Biochemist: The target is the metallopeptidase ImmA from Bacillota, and the binder is a nanobody, numbered sequentially rather than by an antibody scheme.

Target: MVKLSILTISDIVDSIKKSYDVRNLKELCRDLSIILMYSGMGKTENACKGFFLTHSKIKTITINTDLPELIQNIVLAHELGHAILHKNATSHLFHEFQLFDEVSTLEYEANIFAAEMLLDDDVVLEYLNENYSFFQVASKLNVPVELLDFKFKILKQKGYKLISPINTKNTFLKRDLGGDYYE

Starting nanobody: EVQLVESGGGLVQPGGSLRLSCAASGRTDSIDAMAWFRQAPGQEREFVAGIRLDISFILYADSVRGRFTNSRDNSKNTLYLQMNSLRAEDTAVYYCAASLDNVVLLFKKESFYDYWGQGTLVTVSS

Backbone model:
Amino acid sequence: MVKLSILTISDIVDSIKKSYDVRNLKELCRDLSIILMYSGMGKTENACKGFFLTHSKIKTITINTDLPELIQNIVLAHELGHAILHKNATSHLFHEFQLFDEVSTLEYEANIFAAEMLLDDDVVLEYLNENYSFFQVASKLNVPVELLDFKFKILKQKGYKLISPINTKNTFLKRDLGGDYYE
Amino acid sequence: EVQLVESGGGLVQPGGSLRLSCAASGRTDSIDAMAWFRQAPGQEREFVAGIRLDISFILYADSVRGRFTNSRDNSKNTLYLQMNSLRAEDTAVYYCAASLDNVVLLFKKESFYDYWGQGTLVTVSS
């Protein structure tokens, strides 16, 4: 399975931002002919946060309405990462793949996509130049530290000397159903 | 298999316009993405514009954004590139490319595309 580099994902996101209005991800879904659905899926730690599904050539993203709206938007950016970067990977030809390794790689790429979509380089770097800590920057941006951790991975690949105090799991936005990967 | 045939190239003055066509035939139902690439003499082939056929997703290279428009005629399996405000730097052989049945979308990379046309020459000269 081909892995996307951080810089390749960043270049794709940059192209998207130049071609589409990405300030409202709901409108981006409309522009891309992706059906956006909202459904209560629980508030527990293991509850599904959202998923991207292709059925009969129809592309649908479903977002858990029981999540805070900020988290819903982050999950939407993550699922858009799957829609844009990943074709349906649940083809019957992939049943023999190591599911954890394959899912973890795709989730990493979607998280990189989400971080790049939602966090501008200049805004993050400006806060760091003002000597705010990693946690203070996340607070100032009103985002989970996990998303900022992925953004730091992007900035490090771009040549900035940054150290994240945490190591976020690639699956932090995925729990049970995993869209097409788990059926 | 898929066959791609470009047309519409030619000589045009700076500031002028051309419309390129890429007619696809064969297994066209399996095409996931189509793109235009171009190659100037002595240069590497570069991405110009691309379109995802499974969602309404279109990308442009920075050098052509705002001047070129990618569009598709579904009834004829034809990809169009409307090129406006042409510059000398746009002089190149333009290639149509198509990708089938890929899991990961490396949309701007040559290696992502399985099928290529023969190219059509666009010359922008005074």

Where does it sit?

Structural biologist: On a largely helical surface, where the target's hydrophobic Leu32, Ile84 and Leu85 lie among charged Asp11, Lys59 and Lys87. The nanobody's CDR2 and CDR3 loops make most of the contacts. All structures and binding outcomes here are computed predictions, not measurements.

Biochemist: Call the best design so far the template. Is I55W+V103H an improvement on our starting template?

Structural biologist: No, it's predicted to be a large step backward. CDR2's Ile55 nestles against target Leu32, Ile34 and Lys59, while CDR3's Val103 meets target Ala89. Bulkier rings may not fit, but the variant can't be placed reliably.

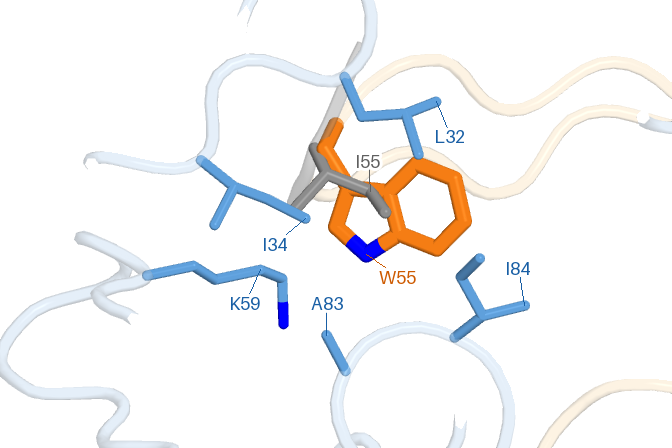
I55W, with the old side chain gray, the new one orange, and target residues including Leu32, Ile34 and Lys59 blue. The close-ups each come from a single predicted structure, whose polar contacts are dashed; only those that persist from model to model count as bonds in the text.

Biochemist: Does D54Y+S56F reduce affinity?

Structural biologist: Yes, predicted affinity falls sharply. In CDR2, Asp54 forms a salt bridge with target Lys59, and Ser56 hydrogen-bonds to target Ser33. The new contacts are uncertain, but these aromatics remove both the charge and the small polar side chain.

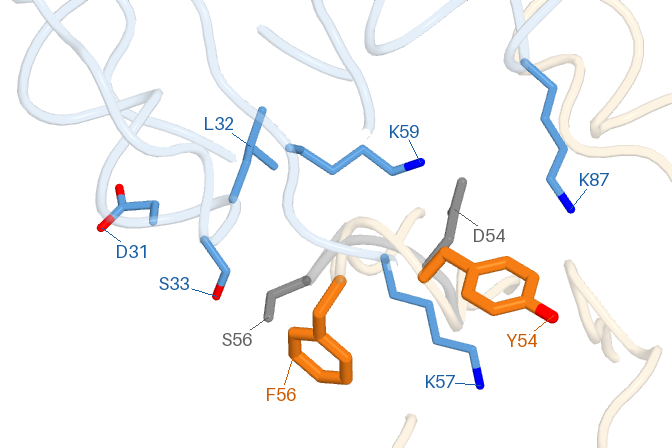
D54Y+S56F overlaid on the template's pose, near target Leu32, Ser33 and Lys59.

Biochemist: What should L59S+L105I do to target engagement?

Structural biologist: Probably weaken it, by the prediction. CDR2's Leu59 rests against target Ser15, and CDR3's Leu105 bonds backbone to backbone with target Leu85. Serine offers less surface and isoleucine branches near the backbone, though no dependable structure confirms either explanation.

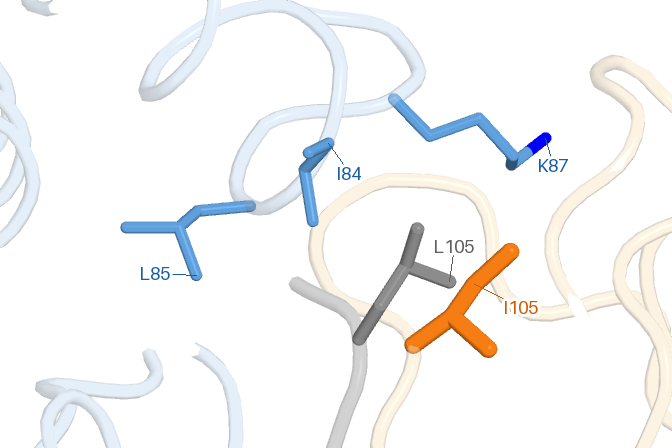
L105I beside target Ile84, Leu85 and Lys87.

Biochemist: Is F57V+L105P going to bind worse?

Structural biologist: Yes, far worse in the model, with no clear placement. CDR2's Phe57 covers target Ile16, Tyr20, Leu32 and Ile84, and valine may be too short for that patch. Proline also constrains the binder's backbone near target Leu85, so the blame can't be assigned.

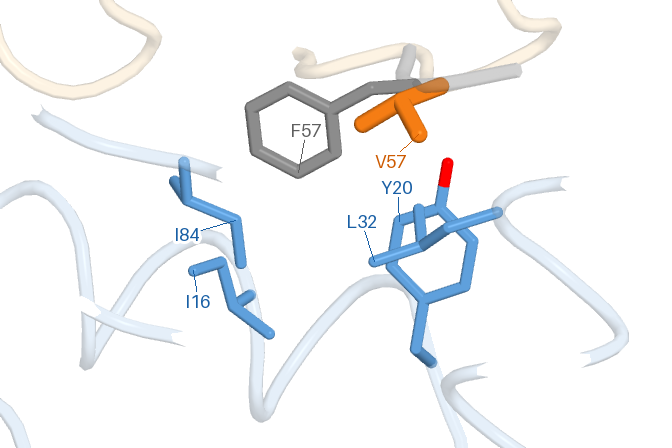
F57V overlaid on the template's pose, among target Ile16, Tyr20, Leu32 and Ile84.

Biochemist: Does I55Q+K108D improve on the template?

Structural biologist: No, it's a major predicted setback. CDR3's Lys108 pairs with target Asp11 and hydrogen-bonds to target Ser15. The new geometry is unresolved, but aspartate could repel that acid, while glutamine puts a polar group into binder Ile55's greasy niche.

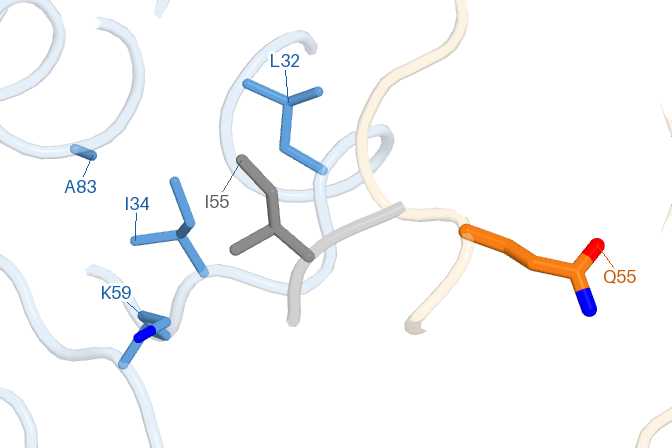
I55Q overlaid on the template's pose, near target Leu32, Ile34 and Lys59.

Biochemist: Does L105P+L106H lower affinity?

Structural biologist: No, it raises predicted affinity, and this becomes the template. Binder Pro105 trades the backbone hydrogen bond for packing against target Leu4 and Leu85, while His106 gives up leucine's contact with target Leu4. Target Lys87 switches its salt bridge from binder Asp32 to Asp101. Proline may favorably shape CDR3, which casts suspicion on F57V in the earlier pairing, though neither new mutation appears alone.

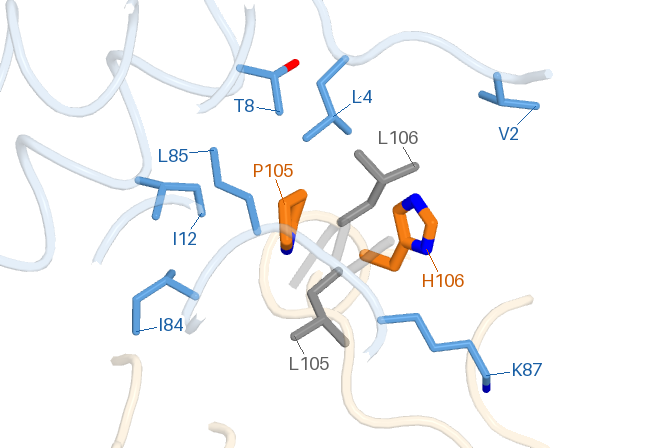
L105P+L106H near target Leu4, Ile84, Leu85 and Lys87.

Biochemist: Predict the consequence of R52I+D54H.

Structural biologist: Much weaker engagement is expected. CDR2's Arg52 hydrogen-bonds to the backbone of target Ala83, despite lying near the similarly charged target Lys59. Isoleucine's side chain can't make that bond, and histidine lacks binder Asp54's negative charge. No trustworthy arrangement emerges.

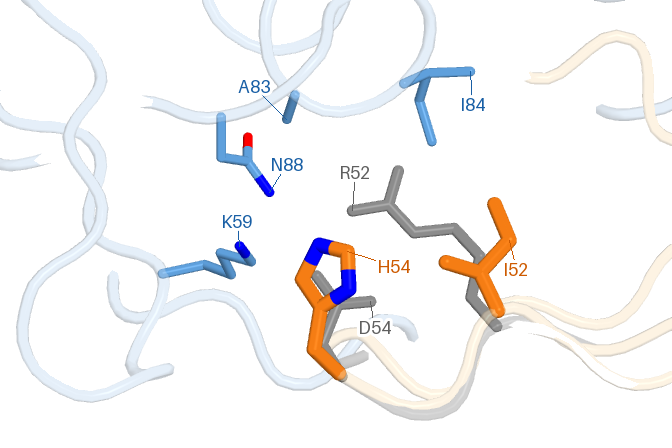
R52I+D54H overlaid on the template's pose, near target Lys59, Ala83 and Ile84.

Biochemist: Will R52M+S56Y bind worse?

Structural biologist: Yes, computed binding is far worse, and the docking is uncertain. Methionine is long like binder Arg52 but lacks its hydrogen-bond donors. Tyrosine may crowd the spot where binder Ser56 hugs target Leu32 and Ser33.

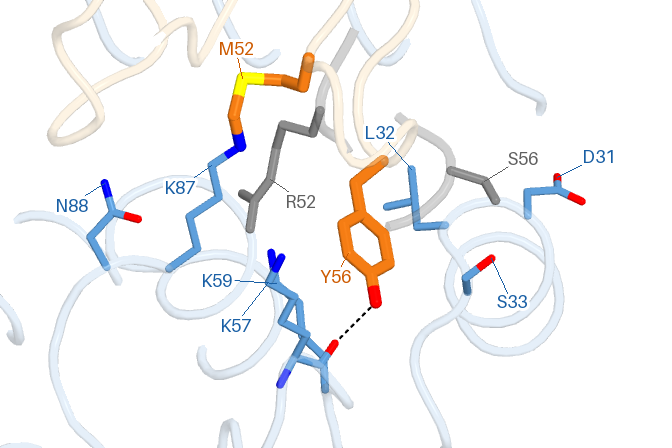
R52M+S56Y near target Leu32, Ser33 and Lys59.

Biochemist: Is D54S+F57M an improvement?

Structural biologist: No, the model makes it a big step backward, without settling on a position. Serine forfeits the salt bridge to target Lys59, and flexible methionine may cover the patch around target Tyr20 less firmly than phenylalanine.

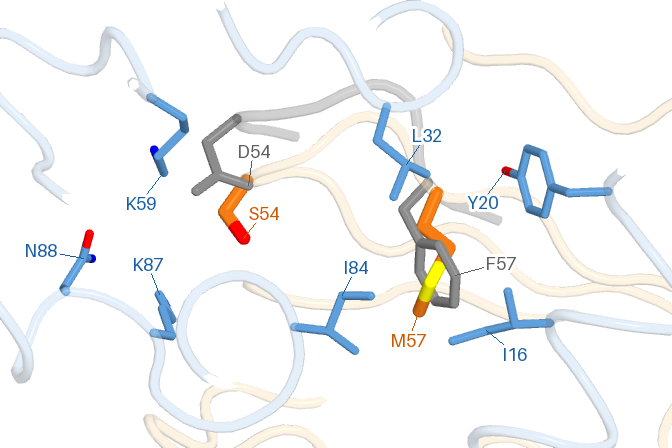
D54S+F57M near target Tyr20, Leu32 and Lys59.

Biochemist: Does S56N+F57I cost affinity?

Structural biologist: Yes, the predicted loss is large. Binder Ser56 makes backbone hydrogen bonds with target Tyr20 and Leu32, both also touched by binder Phe57. A larger asparagine beside a beta-branched isoleucine might distort this stretch, although their contacts can't be established.

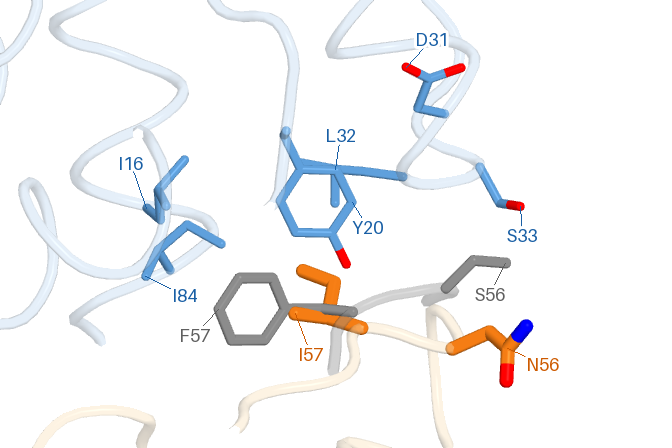
S56N+F57I overlaid on the template's pose, near target Tyr20, Leu32 and Ser33.

Biochemist: How should D101E+V104M affect engagement?

Structural biologist: It's expected to weaken. In CDR3, Glu101 only grazes target Lys87, losing aspartate's salt bridge. Met104 abandons valine's packing against target Ile12 and Ile84 and just brushes Leu85. Binder Asp32 regains target Lys87, apparently without compensating. Similar chemistry with longer reach seems a poor fit.

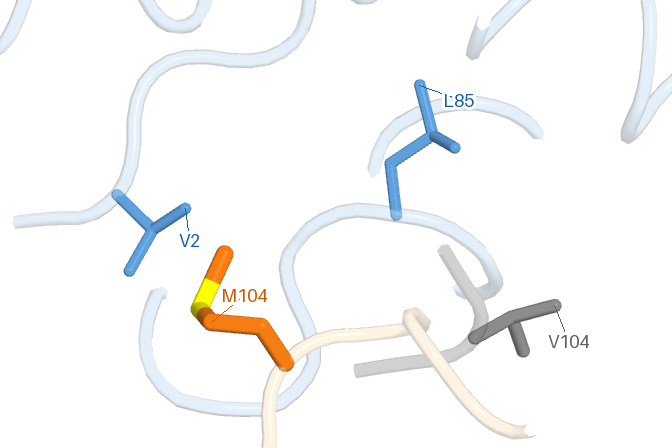
V104M near target Val2 and Leu85, with the template overlaid on the new pose.

Biochemist: Is R52L+L59I going to bind worse?

Structural biologist: Yes, far worse by prediction, with no reliable complex. Leucine can't replace arginine's bond to target Ala83. Binder Leu59 only skims target Ser15 in this template, so I suspect the arginine loss, though it isn't isolated.

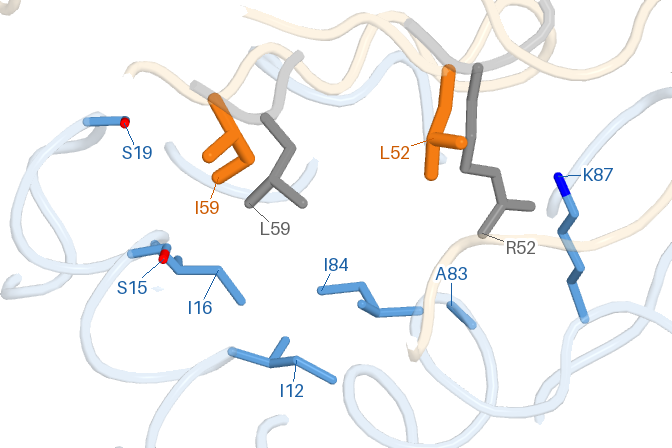
R52L+L59I near target Ser15, Ala83 and Ile84.

Biochemist: Does R52K+F57W beat the template?

Structural biologist: No, it's predicted to fall far behind. Lysine keeps the charge but may miss arginine's bond to target Ala83, and tryptophan may overfill phenylalanine's place by target Tyr20. Where they would settle is unclear.

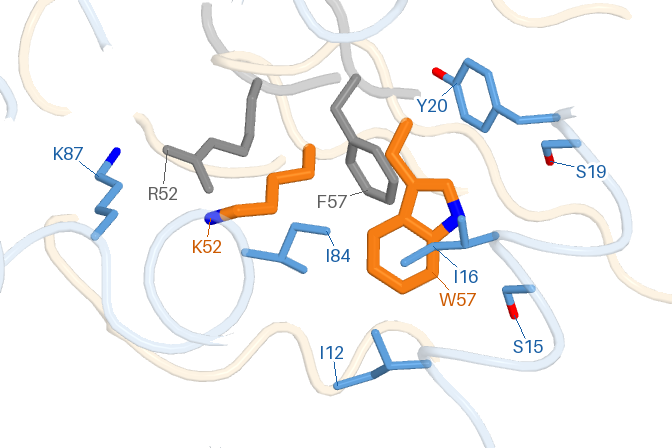
R52K+F57W near target Ile16, Tyr20 and Ile84.

Biochemist: Does R52W+P105L reduce affinity?

Structural biologist: Yes, modelled affinity drops steeply, leaving no convincing placement. The variant removes arginine's bond to target Ala83 and proline's fit against target Leu4 and Leu85. The starting nanobody accommodates Leu105, so tryptophan seems the likelier disruption.

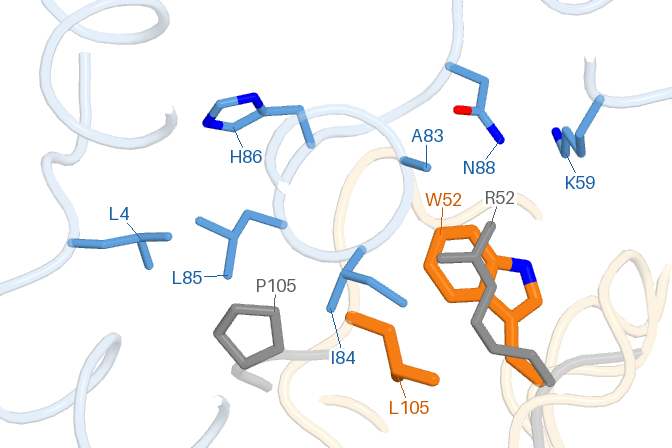
R52W+P105L overlaid on the template's pose, near target Leu4, Ala83 and Leu85.

Biochemist: What do you predict for D29Y+V103P?

Structural biologist: Weaker engagement is expected. In CDR1, Tyr29 loses aspartate's faint contact with target Lys57. Binder Val103 leans on target Lys87, whereas Pro103 merely grazes it and target Leu85. Binder Asp101 also loses its salt bridge, and Val104 leaves target Ile84. Proline may reshape CDR3 enough to outweigh contacts gained by CDR2.

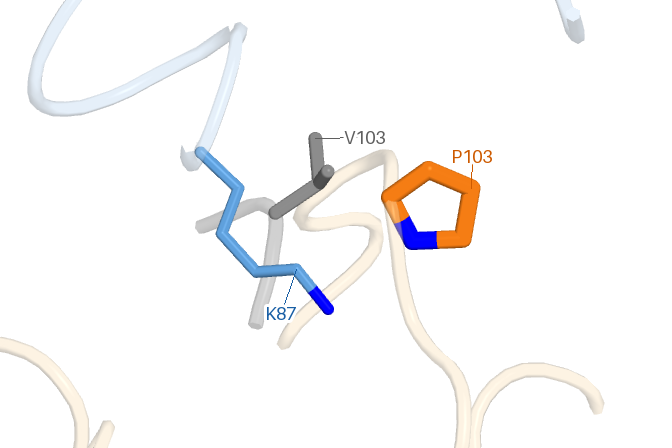
V103P beside target Lys87, with the template overlaid on the new pose.

Biochemist: Will F57L+F107Y bind worse?

Structural biologist: No, it's predicted to bind far better, and becomes the template. CDR3's Phe107 has no consistent contact, but Tyr107 hydrogen-bonds to target Asp11 and lies against target Ile12. Binder Leu57 keeps target Tyr20 and Leu32 while releasing Ile16 and Ile84. Binder Ser56 lets go of target Leu32, but binder Asp32 and Arg52 regain their bonds to target Lys87 and Ile84, respectively. The added hydroxyl is an attractive explanation, yet the credit belongs to the pair.

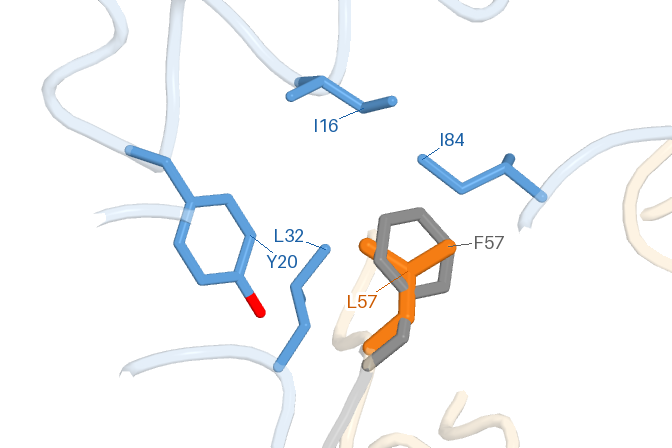
F57L among target Ile16, Tyr20, Leu32 and Ile84.

Biochemist: Is I55V+L57W an improvement?

Structural biologist: No, it's a large computed step backward. Valine trims the binder's packing surface for target Leu32, Ile34 and Lys59, and tryptophan may crowd target Tyr20 where leucine fits. The structure is too uncertain to say which matters.

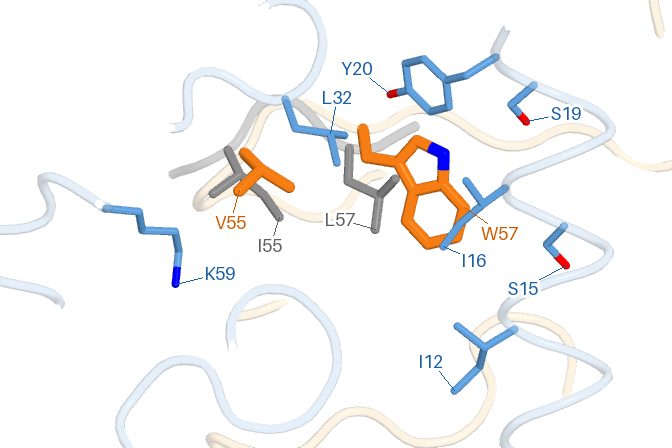
I55V+L57W near target Tyr20, Leu32 and Lys59.

Biochemist: Which design comes out best?

Structural biologist: The one carrying F57L+L105P+L106H+F107Y, predicted to bind far better than the start, with a confidently modelled interface.

Its sequence: EVQLVESGGGLVQPGGSLRLSCAASGRTDSIDAMAWFRQAPGQEREFVAGIRLDISLILYADSVRGRFTNSRDNSKNTLYLQMNSLRAEDTAVYYCAASLDNVVPHYKKESFYDYWGQGTLVTVSS

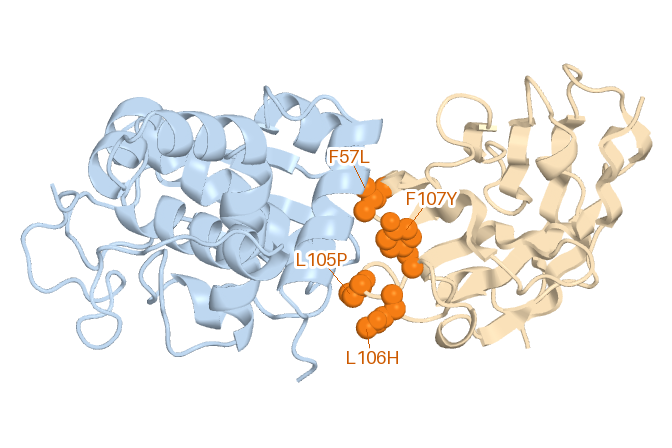
The final complex, with the target pale blue, the binder pale orange and the mutated side chains as orange spheres.

Biochemist: So what does this target want from a binder?

Structural biologist: The predictions favor a closely fitted CDR2. It offers Arg52 to the target backbone at Ala83 and Ile84, acidic Asp54 to target Lys59, and hydrophobic Ile55 and Leu57 to the patch around target Leu32. Binder Ser56 stays small, and its backbone, like Ile58's, bonds to target Tyr20.

In CDR3, they favor compact Val104 and Pro105 against target Ile12 and Leu4, with Tyr107's hydroxyl and Lys108's positive charge facing target Asp11. Elsewhere, binder acids Asp32 and Asp62 pair with target Lys87 and Lys18.

They disfavor replacing the binder's Arg52 or Asp54, adding bulk at its positions 55 to 57, reversing Lys108's charge, lengthening 101 and 104, or putting proline at 103. Every variant pairs two mutations, so each single-position preference remains an inference.